An arginine projected from a helix of the target, a bacterial addiction module antidote protein of the HigA family, and met both chains of an antibody Fv. Around it lay a glutamate, two methionines, a histidine and a short loop.

Target sequence: MVKNGLPAIHPGEFLREILEERGISQAEFSRMVGVSPMRISHIVKGTRPVTAEIALLFGRAFGQSPQYWLNLQAAYDLKLAERAIGGRLKAVSELAPA

Starting Fv: VH: QVQLVQSGAEVKKPGASVKVSCKASGYTFADFSINWVRQAPGQGLEWMGWILPGSGRTDYAQKVQGRVTMTADTSTSTAYMDLRSLRSDDTAVYYCARFFVLTKGGLYSVWGQGTTVTVSS VL: DIVMTQTPLSLSVTPGQPASISCKSSQSFDDPDAPIFIYWYLQKPGQPPQLLIYEASNRASGVPDRFSGSGSGTDFTLKISRVEAEDVGIYYCMQVLQKPDTFGQGTKVEIK

Folding the sequences together gives this model.
Amino acid sequence: MVKNGLPAIHPGEFLREILEERGISQAEFSRMVGVSPMRISHIVKGTRPVTAEIALLFGRAFGQSPQYWLNLQAAYDLKLAERAIGGRLKAVSELAPA
Amino acid sequence: QVQLVQSGAEVKKPGASVKVSCKASGYTFADFSINWVRQAPGQGLEWMGWILPGSGRTDYAQKVQGRVTMTADTSTSTAYMDLRSLRSDDTAVYYCARFFVLTKGGLYSVWGQGTTVTVSS
Amino acid sequence: DIVMTQTPLSLSVTPGQPASISCKSSQSFDDPDAPIFIYWYLQKPGQPPQLLIYEASNRASGVPDRFSGSGSGTDFTLKISRVEAEDVGIYYCMQVLQKPDTFGQGTKVEIK
Repeated sequence: MVKNGLPAIHPGEFLREILEERGISQAEFSRMVGVSPMRISHIVKGTRPVTAEIALLFGRAFGQSPQYWLNLQAAYDLKLAERAIGGRLKAVSELAPA
Repeated sequence: QVQLVQSGAEVKKPGASVKVSCKASGYTFADFSINWVRQAPGQGLEWMGWILPGSGRTDYAQKVQGRVTMTADTSTSTAYMDLRSLRSDDTAVYYCARFFVLTKGGLYSVWGQGTTVTVSS
Repeated sequence: DIVMTQTPLSLSVTPGQPASISCKSSQSFDDPDAPIFIYWYLQKPGQPPQLLIYEASNRASGVPDRFSGSGSGTDFTLKISRVEAEDVGIYYCMQVLQKPDTFGQGTKVEIK
């Protein structure tokens, strides 16, 4: 998983690609997983996160571990947080070994 | 080419049941929902519910809840709508449909030809 | 349930003239980042419905460019720039925002 120097990739980008490859509309996918079409669209657009509940539903639908989706979200969140806190991160010193 | 072909017309008496079939072809039947919509003579379209064939998940309109059962047989790619305790106001054309068939050229819908169910005393 | 209200319920149009059909929902889209899950169907005489417009403004595959959709909030419009004889039938709007899916009452378009 590439993290340095690359843009933050929201899990919704992966969802959009899967749906396009399978020819499944967002409206149909929302029925498959029991989530409103509006929420699916917001995840695809990257304006809403993949929560634990959503990760469970996506994992069931695609035959994946829910942890796959949560890991994608965590990587995105860390990338955004690193950019947002910038120099504050560099100012934090590592604790001495016990 | 996605196709939905329905069973033939039915004439029933009040209190009976009817089971309409909808045979699908041209796509992976298990993966996409089938909607059921009816249209009484001279009236508009009324959504009845849907089934996702691969899981058997269903959702029914409140008006028919308790009287309808939607099922699917993935081995024959056939969806069924069973409406019980028929009343004269159940007289309608019943459609099965895929509302959302997505292609590279855009989205379209596919409807069965309709099944006329007549309920008369 | 979201109620979809169409006006007019009947429309008589001279061939080649424009037509406009309104569909008003009982609930608004309050999120500007959400797509509009409003769909327009045409049911020609003796046929099942066919999709014309999806997500308020996109033409379905194979639909002539004389059909267009627009709208936001609670108010949605289907326009036919030049009505032809083959456009006769009943037009329905449908929402899939919330269960249950609901249709408008229909607008019958005929040639005078």

None of these antibodies was made or assayed; all structures and binding effects were computed. Numbering is sequential along each chain, and residues without a VH or VL label belong to the target.

In the starting model, that arginine, Arg31, formed a salt bridge with VL Asp101, hydrogen-bonded to VH Asn35 and lay against VH Trp50. The starting Fv served as the first lead, and each variant was built on the current lead and compared with it.

## Variant 1: VL position 96

Predicted affinity fell sharply with VL Val96Met. The valine had only grazed target Arg31 and Pro37, and the variant could not be placed reliably on the target. A longer, unbranched side chain may have fitted poorly here, although such light contacts did not explain the size of the loss.

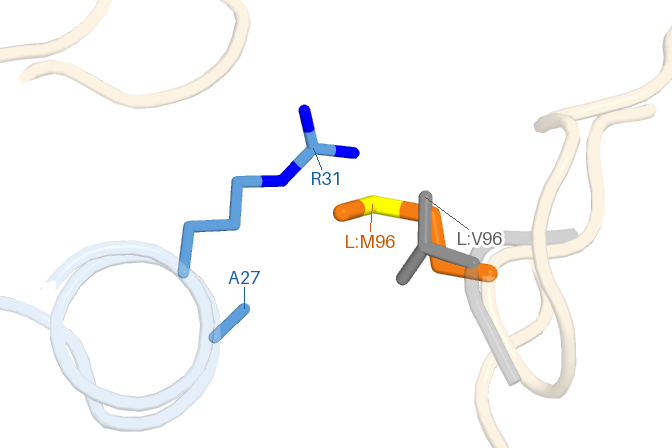
VL Val96Met is overlaid on the lead's pose near target Ala27 and Arg31, with the old side chain gray, the new one orange and target residues blue. Here and below, any dashes link polar atoms that lie close in one sampled model; the discussion ignores those that don't recur across predictions.

## Variant 2: VH 52 and 99, VL 101

Consider VH Leu52Phe, VH Phe99His and VL Asp101Tyr, which together greatly weakened predicted binding. In the lead, VH Leu52 rested on target Met32, VH Phe99 brushed Arg31, and VL Asp101 paired with that arginine's charge. No dependable complex emerged. Removing the salt bridge was a plausible cause, but that change was not tested alone.

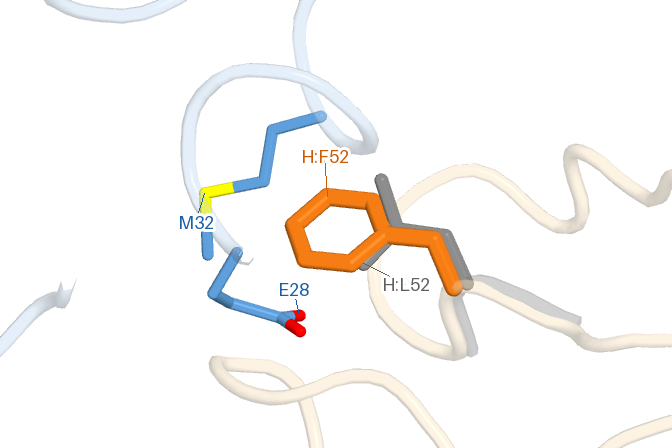
VH Leu52Phe is overlaid on the lead's pose beside target Glu28 and Met32.

## Variant 3: VH position 100

The computed outcome of VH Phe100Gly was a loss of binding. The ring had covered target Ala27 and Glu28, and without it the binding mode was uncertain. Glycine offers no side chain for packing and may also have loosened CDR-H3.

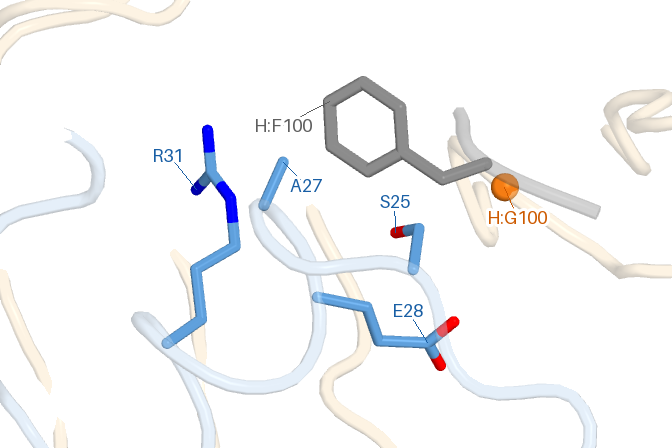
VH Phe100Gly is shown with target Ser25, Ala27, Glu28 and Arg31.

## Variant 4: VH position 32

In the calculations, VH Phe32Ile appeared to compromise binding. Phenylalanine had leaned on target Ile24, whereas the isoleucine variant had no well-defined placement. Hydrophobicity alone seemed insufficient, perhaps because the shorter, branched side chain lacked reach.

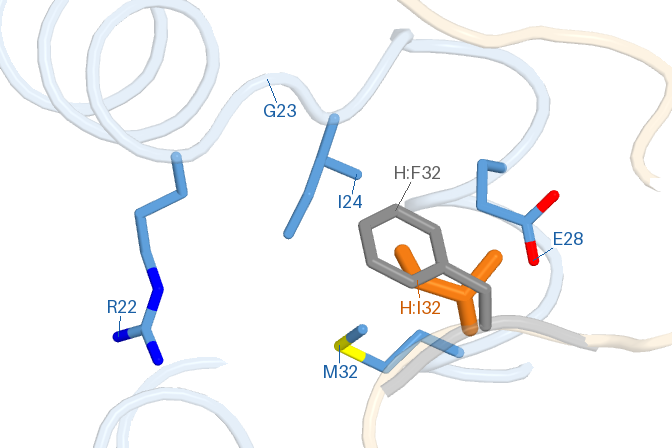
VH Phe32Ile is shown with target Arg22, Gly23, Ile24, Glu28 and Met32.

## Variant 5: VH position 32

Turning to VH Phe32Arg, this change helped predicted binding, and the variant became the current lead. Arginine preserved the packing on target Ile24, lay against Glu28 and hydrogen-bonded to the backbone of Arg22 and Gly23. Its aliphatic stem probably stood in for the ring, while its guanidinium group supplied donors for backbone carbonyls.

Elsewhere, VH Phe100 gained packing on target Arg31 and VL Asp33 on Lys45, while VL Pro35 lost its packing on Ser41.

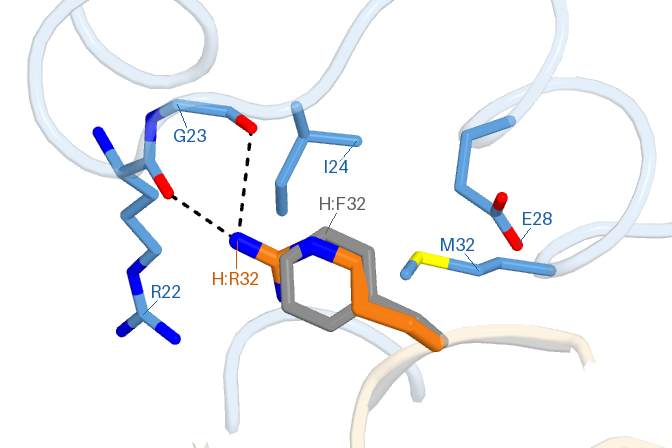
VH Phe32Arg is shown with target Arg22, Gly23, Ile24, Glu28 and Met32.

## Variant 6: VH position 102

Predicted affinity declined steeply from the current lead with VH Leu102Tyr. Leucine had contacted target Gly23 and Ser25, but tyrosine kept only Gly23, and VH Phe100 no longer packed against Arg31. The rigid ring probably followed this loop less closely and disturbed its neighbor.

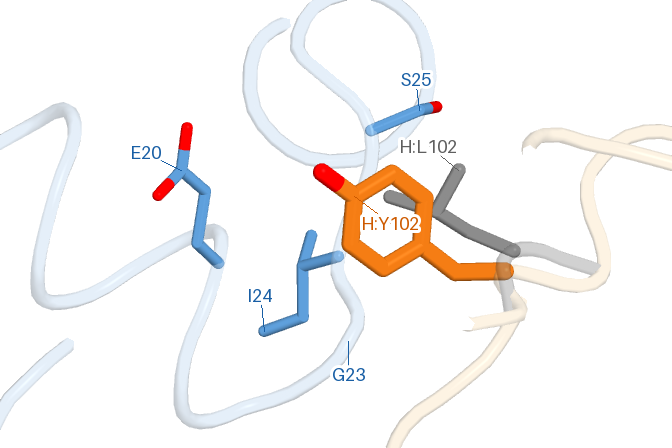
VH Leu102Tyr is shown with target Glu20, Gly23, Ile24 and Ser25.

## Variant 7: VH position 32

Consider next VH Arg32Asn, which made modelled binding much worse. The backbone hydrogen bonds to target Arg22 and Gly23 disappeared along with the packing on Ile24, leaving a glancing contact with Glu28. VH Phe100 also lost its packing on Arg31. Asparagine can donate hydrogen bonds, but it is uncharged and was apparently too short to deliver them here.

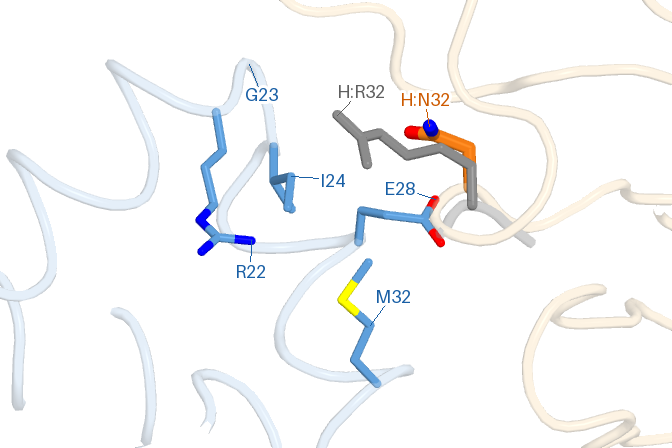
VH Arg32Asn is shown with target Arg22, Gly23, Ile24, Glu28 and Met32.

## Variant 8: VH 50, VL 37 and 97

The predicted result of VH Trp50Asp, VL Phe37Leu and VL Leu97Val was a large loss of binding. VH Trp50 had lain against target Arg31, VL Phe37 against Ala27 and Pro37, and VL Leu97 against Met38. Every replacement was smaller, and no reliable arrangement was found. Any attraction between the new aspartate and Arg31 presumably failed to repay the surface removed.

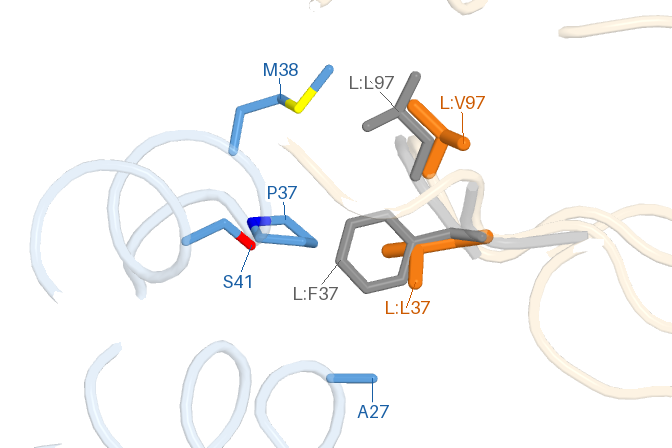
VL Phe37Leu and VL Leu97Val are overlaid on the lead's pose near target Ala27, Pro37, Met38 and Ser41.

## Variant 9: VH 50 and 100, VL 101

As modelled, VH Trp50Gln, VH Phe100Trp and VL Asp101Glu severely compromised binding. All the original residues had engaged target Arg31, with VH Phe100 also covering Ala27 and Glu28. The new contacts could not be assigned with confidence. Two changes conserved ring character or charge, so exact shape may have mattered, but losing VH Trp50 could equally have been responsible.

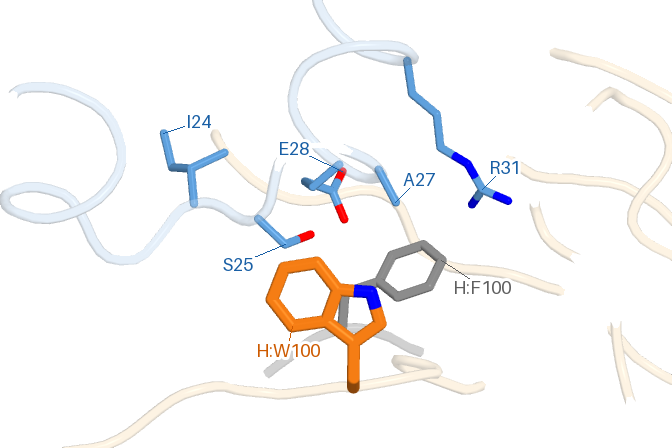
VH Phe100Trp is overlaid on the lead's pose near target Ile24, Ser25, Ala27, Glu28 and Arg31.

## Variant 10: VH position 99

Take VH Phe99Trp, which hurt predicted binding. Either ring only skimmed target Arg31, but VH Arg32 lost its hydrogen bond to the Gly23 backbone. The added bulk may therefore have acted indirectly, by shifting neighboring loops.

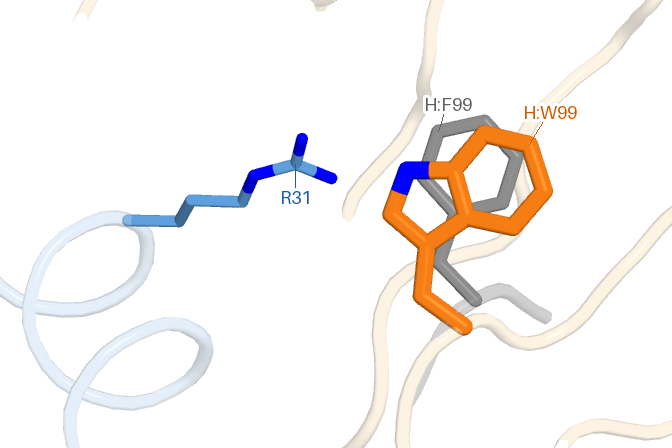
VH Phe99Trp is shown with target Arg31.

## Variant 11: VH 52, 100 and 106

Expected affinity dropped far below that of the current lead with VH Leu52Phe, VH Phe100Leu and VH Gly106Thr. VH Leu52 had touched target Met32, and VH Phe100 had spanned Ala27, Glu28 and Arg31, while VH Gly106 made no persistent contact. The variant's placement was unresolved, leaving crowding, reduced packing and altered loop geometry as possible causes.

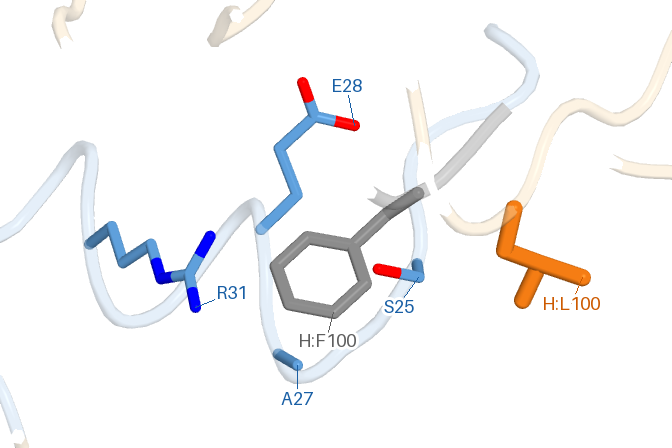
VH Phe100Leu is shown with target Ser25, Ala27, Glu28 and Arg31.

## Variant 12: VL position 31

Consider VL Asp31Thr, which greatly worsened predicted binding. Aspartate had nestled against target Met38 and His42 and hydrogen-bonded to the histidine. Threonine gave no trustworthy complex, suggesting that a neutral hydroxyl on a branched side chain was a poor substitute for the carboxylate.

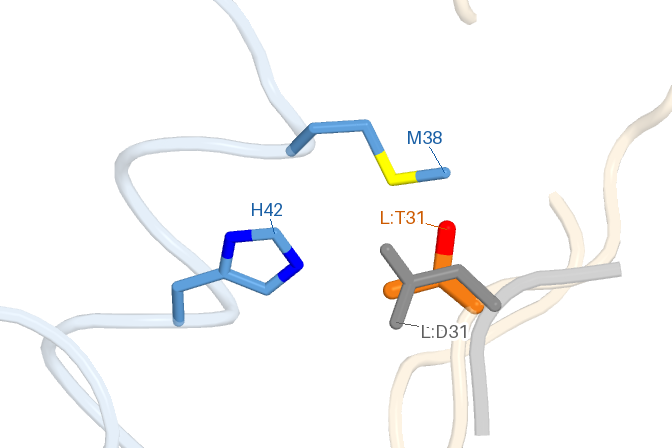
VL Asp31Thr is overlaid on the lead's pose beside target Met38 and His42.

## Variant 13: VH 50, 99 and 102

The computed outcome of VH Trp50Glu, VH Phe99Asp and VH Leu102Gln was a heavy loss of binding. The two rings had bordered target Arg31, and the leucine had covered Gly23 and Ser25. No convincing binding mode remained. Acids near an arginine can look attractive, but the cost of desolvating them and giving up hydrophobic packing may have outweighed any benefit.

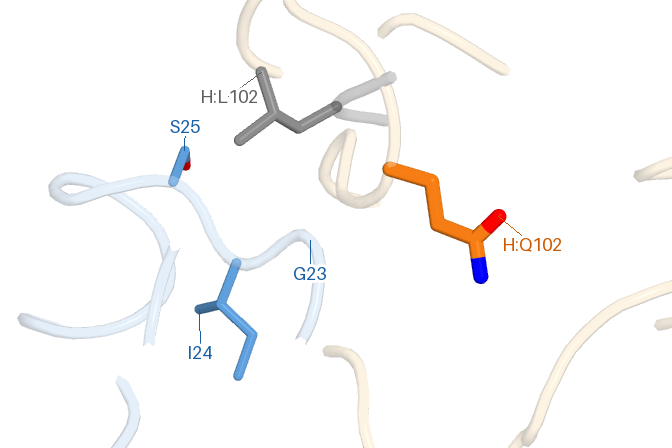
VH Leu102Gln is overlaid on the lead's pose near target Gly23, Ile24 and Ser25.

## Variant 14: VH 33, 107 and 108

In the calculations, VH Ser33Met, VH Leu107Gln and VH Tyr108Glu appeared to boost binding, and all three were carried forward. Serine had hydrogen-bonded to target Glu28 and Arg31. Methionine gave up those side-chain bonds, retained the backbone bond to Glu28 and packed against Arg31 and Met32. VH residue 107 still only brushed Ser25, and VH residue 108 made no lasting contact in either form.

In exchange, VH Arg32 lost its bond to Gly23 and its packing on Glu28, and VH Leu52 its packing on Met32. The methionine's new nonpolar contacts offered a plausible explanation for the gain, but its contribution was not separated from those of the other changes.

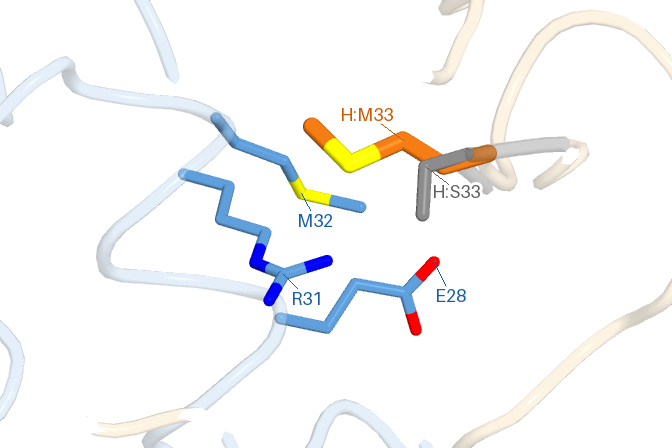
VH Ser33Met is shown with target Glu28, Arg31 and Met32.

## Variant 15: VH 102 and 107, VL 37

Now take VH Leu102Lys, VH Gln107Met and VL Phe37Trp, which hurt predicted binding. Leucine had spanned target Gly23, Ile24 and Ser25, whereas lysine held only Gly23. VH residue 107 remained marginal at Ser25, and VH Phe100 lost its packing on Arg31. The tryptophan added Met38 to the existing Ala27 and Pro37 contacts, but this wider coverage apparently did not compensate.

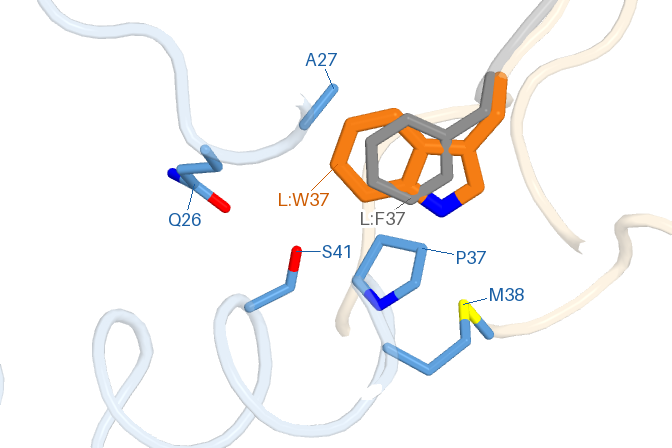
VL Phe37Trp is shown with target Gln26, Ala27, Pro37, Met38 and Ser41.

## Variant 16: VL position 31

Predicted affinity declined sharply with VL Asp31Ile. Isoleucine still lay against target Met38 and His42, but its side chain could not hydrogen-bond to the histidine. Although the backbone of VL Pro32 gained a bond to His42, both VL Ala34 and VL Leu97 lost their packing on Met38. Together with the threonine result, this suggested that the carboxylate helped to position CDR-L1.

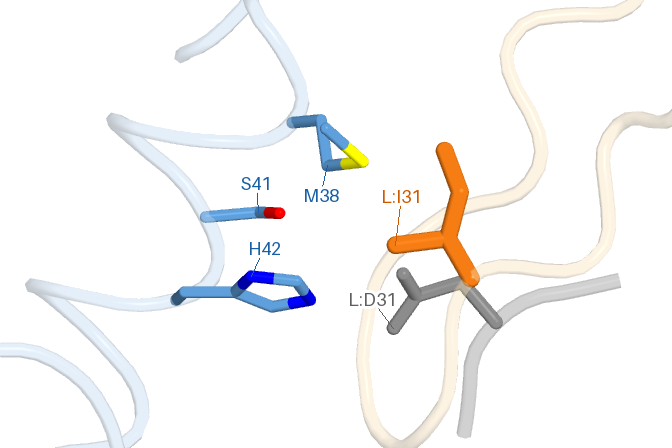
VL Asp31Ile is shown with target Met38, Ser41 and His42.

## Variant 17: VH 35, 99 and 100

Consider VH Asn35Met, VH Phe99Leu and VH Phe100Val, which left modelled binding far weaker. The asparagine's hydrogen bond to target Arg31 gave way to a faint contact, and the leucine lost even the light touch its predecessor had made there. Valine merely grazed Ser25 and Glu28, where phenylalanine had covered Ala27, Glu28 and Arg31.

VH Arg32 regained its bond to Gly23 and formed a salt bridge with Glu28, while VH Met33 traded packing on Met32 for Glu28. These adjustments seemingly could not offset the losses around Arg31.

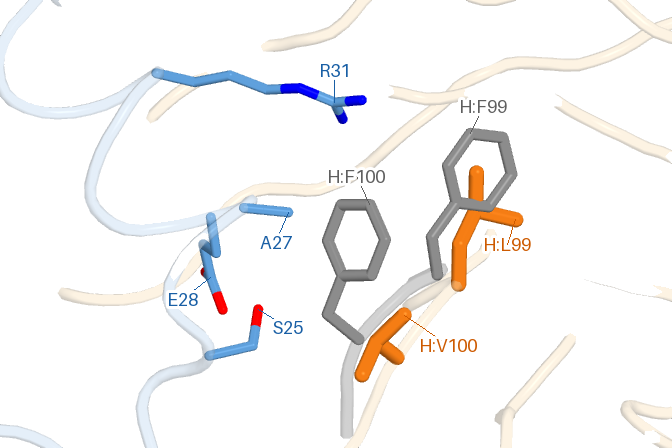
VH Phe100Val and VH Phe99Leu are shown with target Ser25, Ala27, Glu28 and Arg31.

## The resulting design

The best design was variant 14, which carried VH Phe32Arg, VH Ser33Met, VH Leu107Gln and VH Tyr108Glu. It was predicted to bind far better than the starting Fv, through a confidently modelled interface.

Final Fv: VH: QVQLVQSGAEVKKPGASVKVSCKASGYTFADRMINWVRQAPGQGLEWMGWILPGSGRTDYAQKVQGRVTMTADTSTSTAYMDLRSLRSDDTAVYYCARFFVLTKGGQESVWGQGTTVTVSS VL: DIVMTQTPLSLSVTPGQPASISCKSSQSFDDPDAPIFIYWYLQKPGQPPQLLIYEASNRASGVPDRFSGSGSGTDFTLKISRVEAEDVGIYYCMQVLQKPDTFGQGTKVEIK

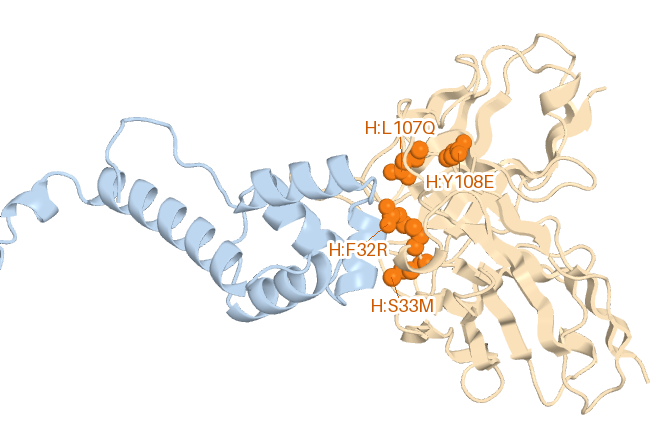
The final complex is shown with the target pale blue, the Fv pale orange and the side chains that differ from the start as orange spheres.

The predictions favored a mixed environment for target Arg31: aromatic packing from VH Trp50 and VH Phe100, a hydrogen bond from VH Asn35 and a countercharge from VL Asp101. Of these, only VH Phe100 was changed alone. Along the same helix, the best model placed VH Met33 against Arg31 and Met32, bonded VH Arg57 to their backbone and paired VH Arg98 with Glu28.

At target residues 22 to 25, the predictions favored a long hydrogen-bond donor, arginine, at VH 32 and a compact aliphatic residue, leucine, at VH 102. On the other side of the site, they favored aspartate at VL 31 for His42, with hydrophobic VL Phe37 and VL Leu97 covering Pro37 and Met38.

They disfavored shortening VH 32, stripping the ring from VH 100, removing the VL 31 carboxylate, and combinations that replaced the aromatics around Arg31 with polar or acidic residues. Extra bulk at VH 99, VH 102 or VL 96 was also predicted to weaken binding, even where the original residue scarcely met the target.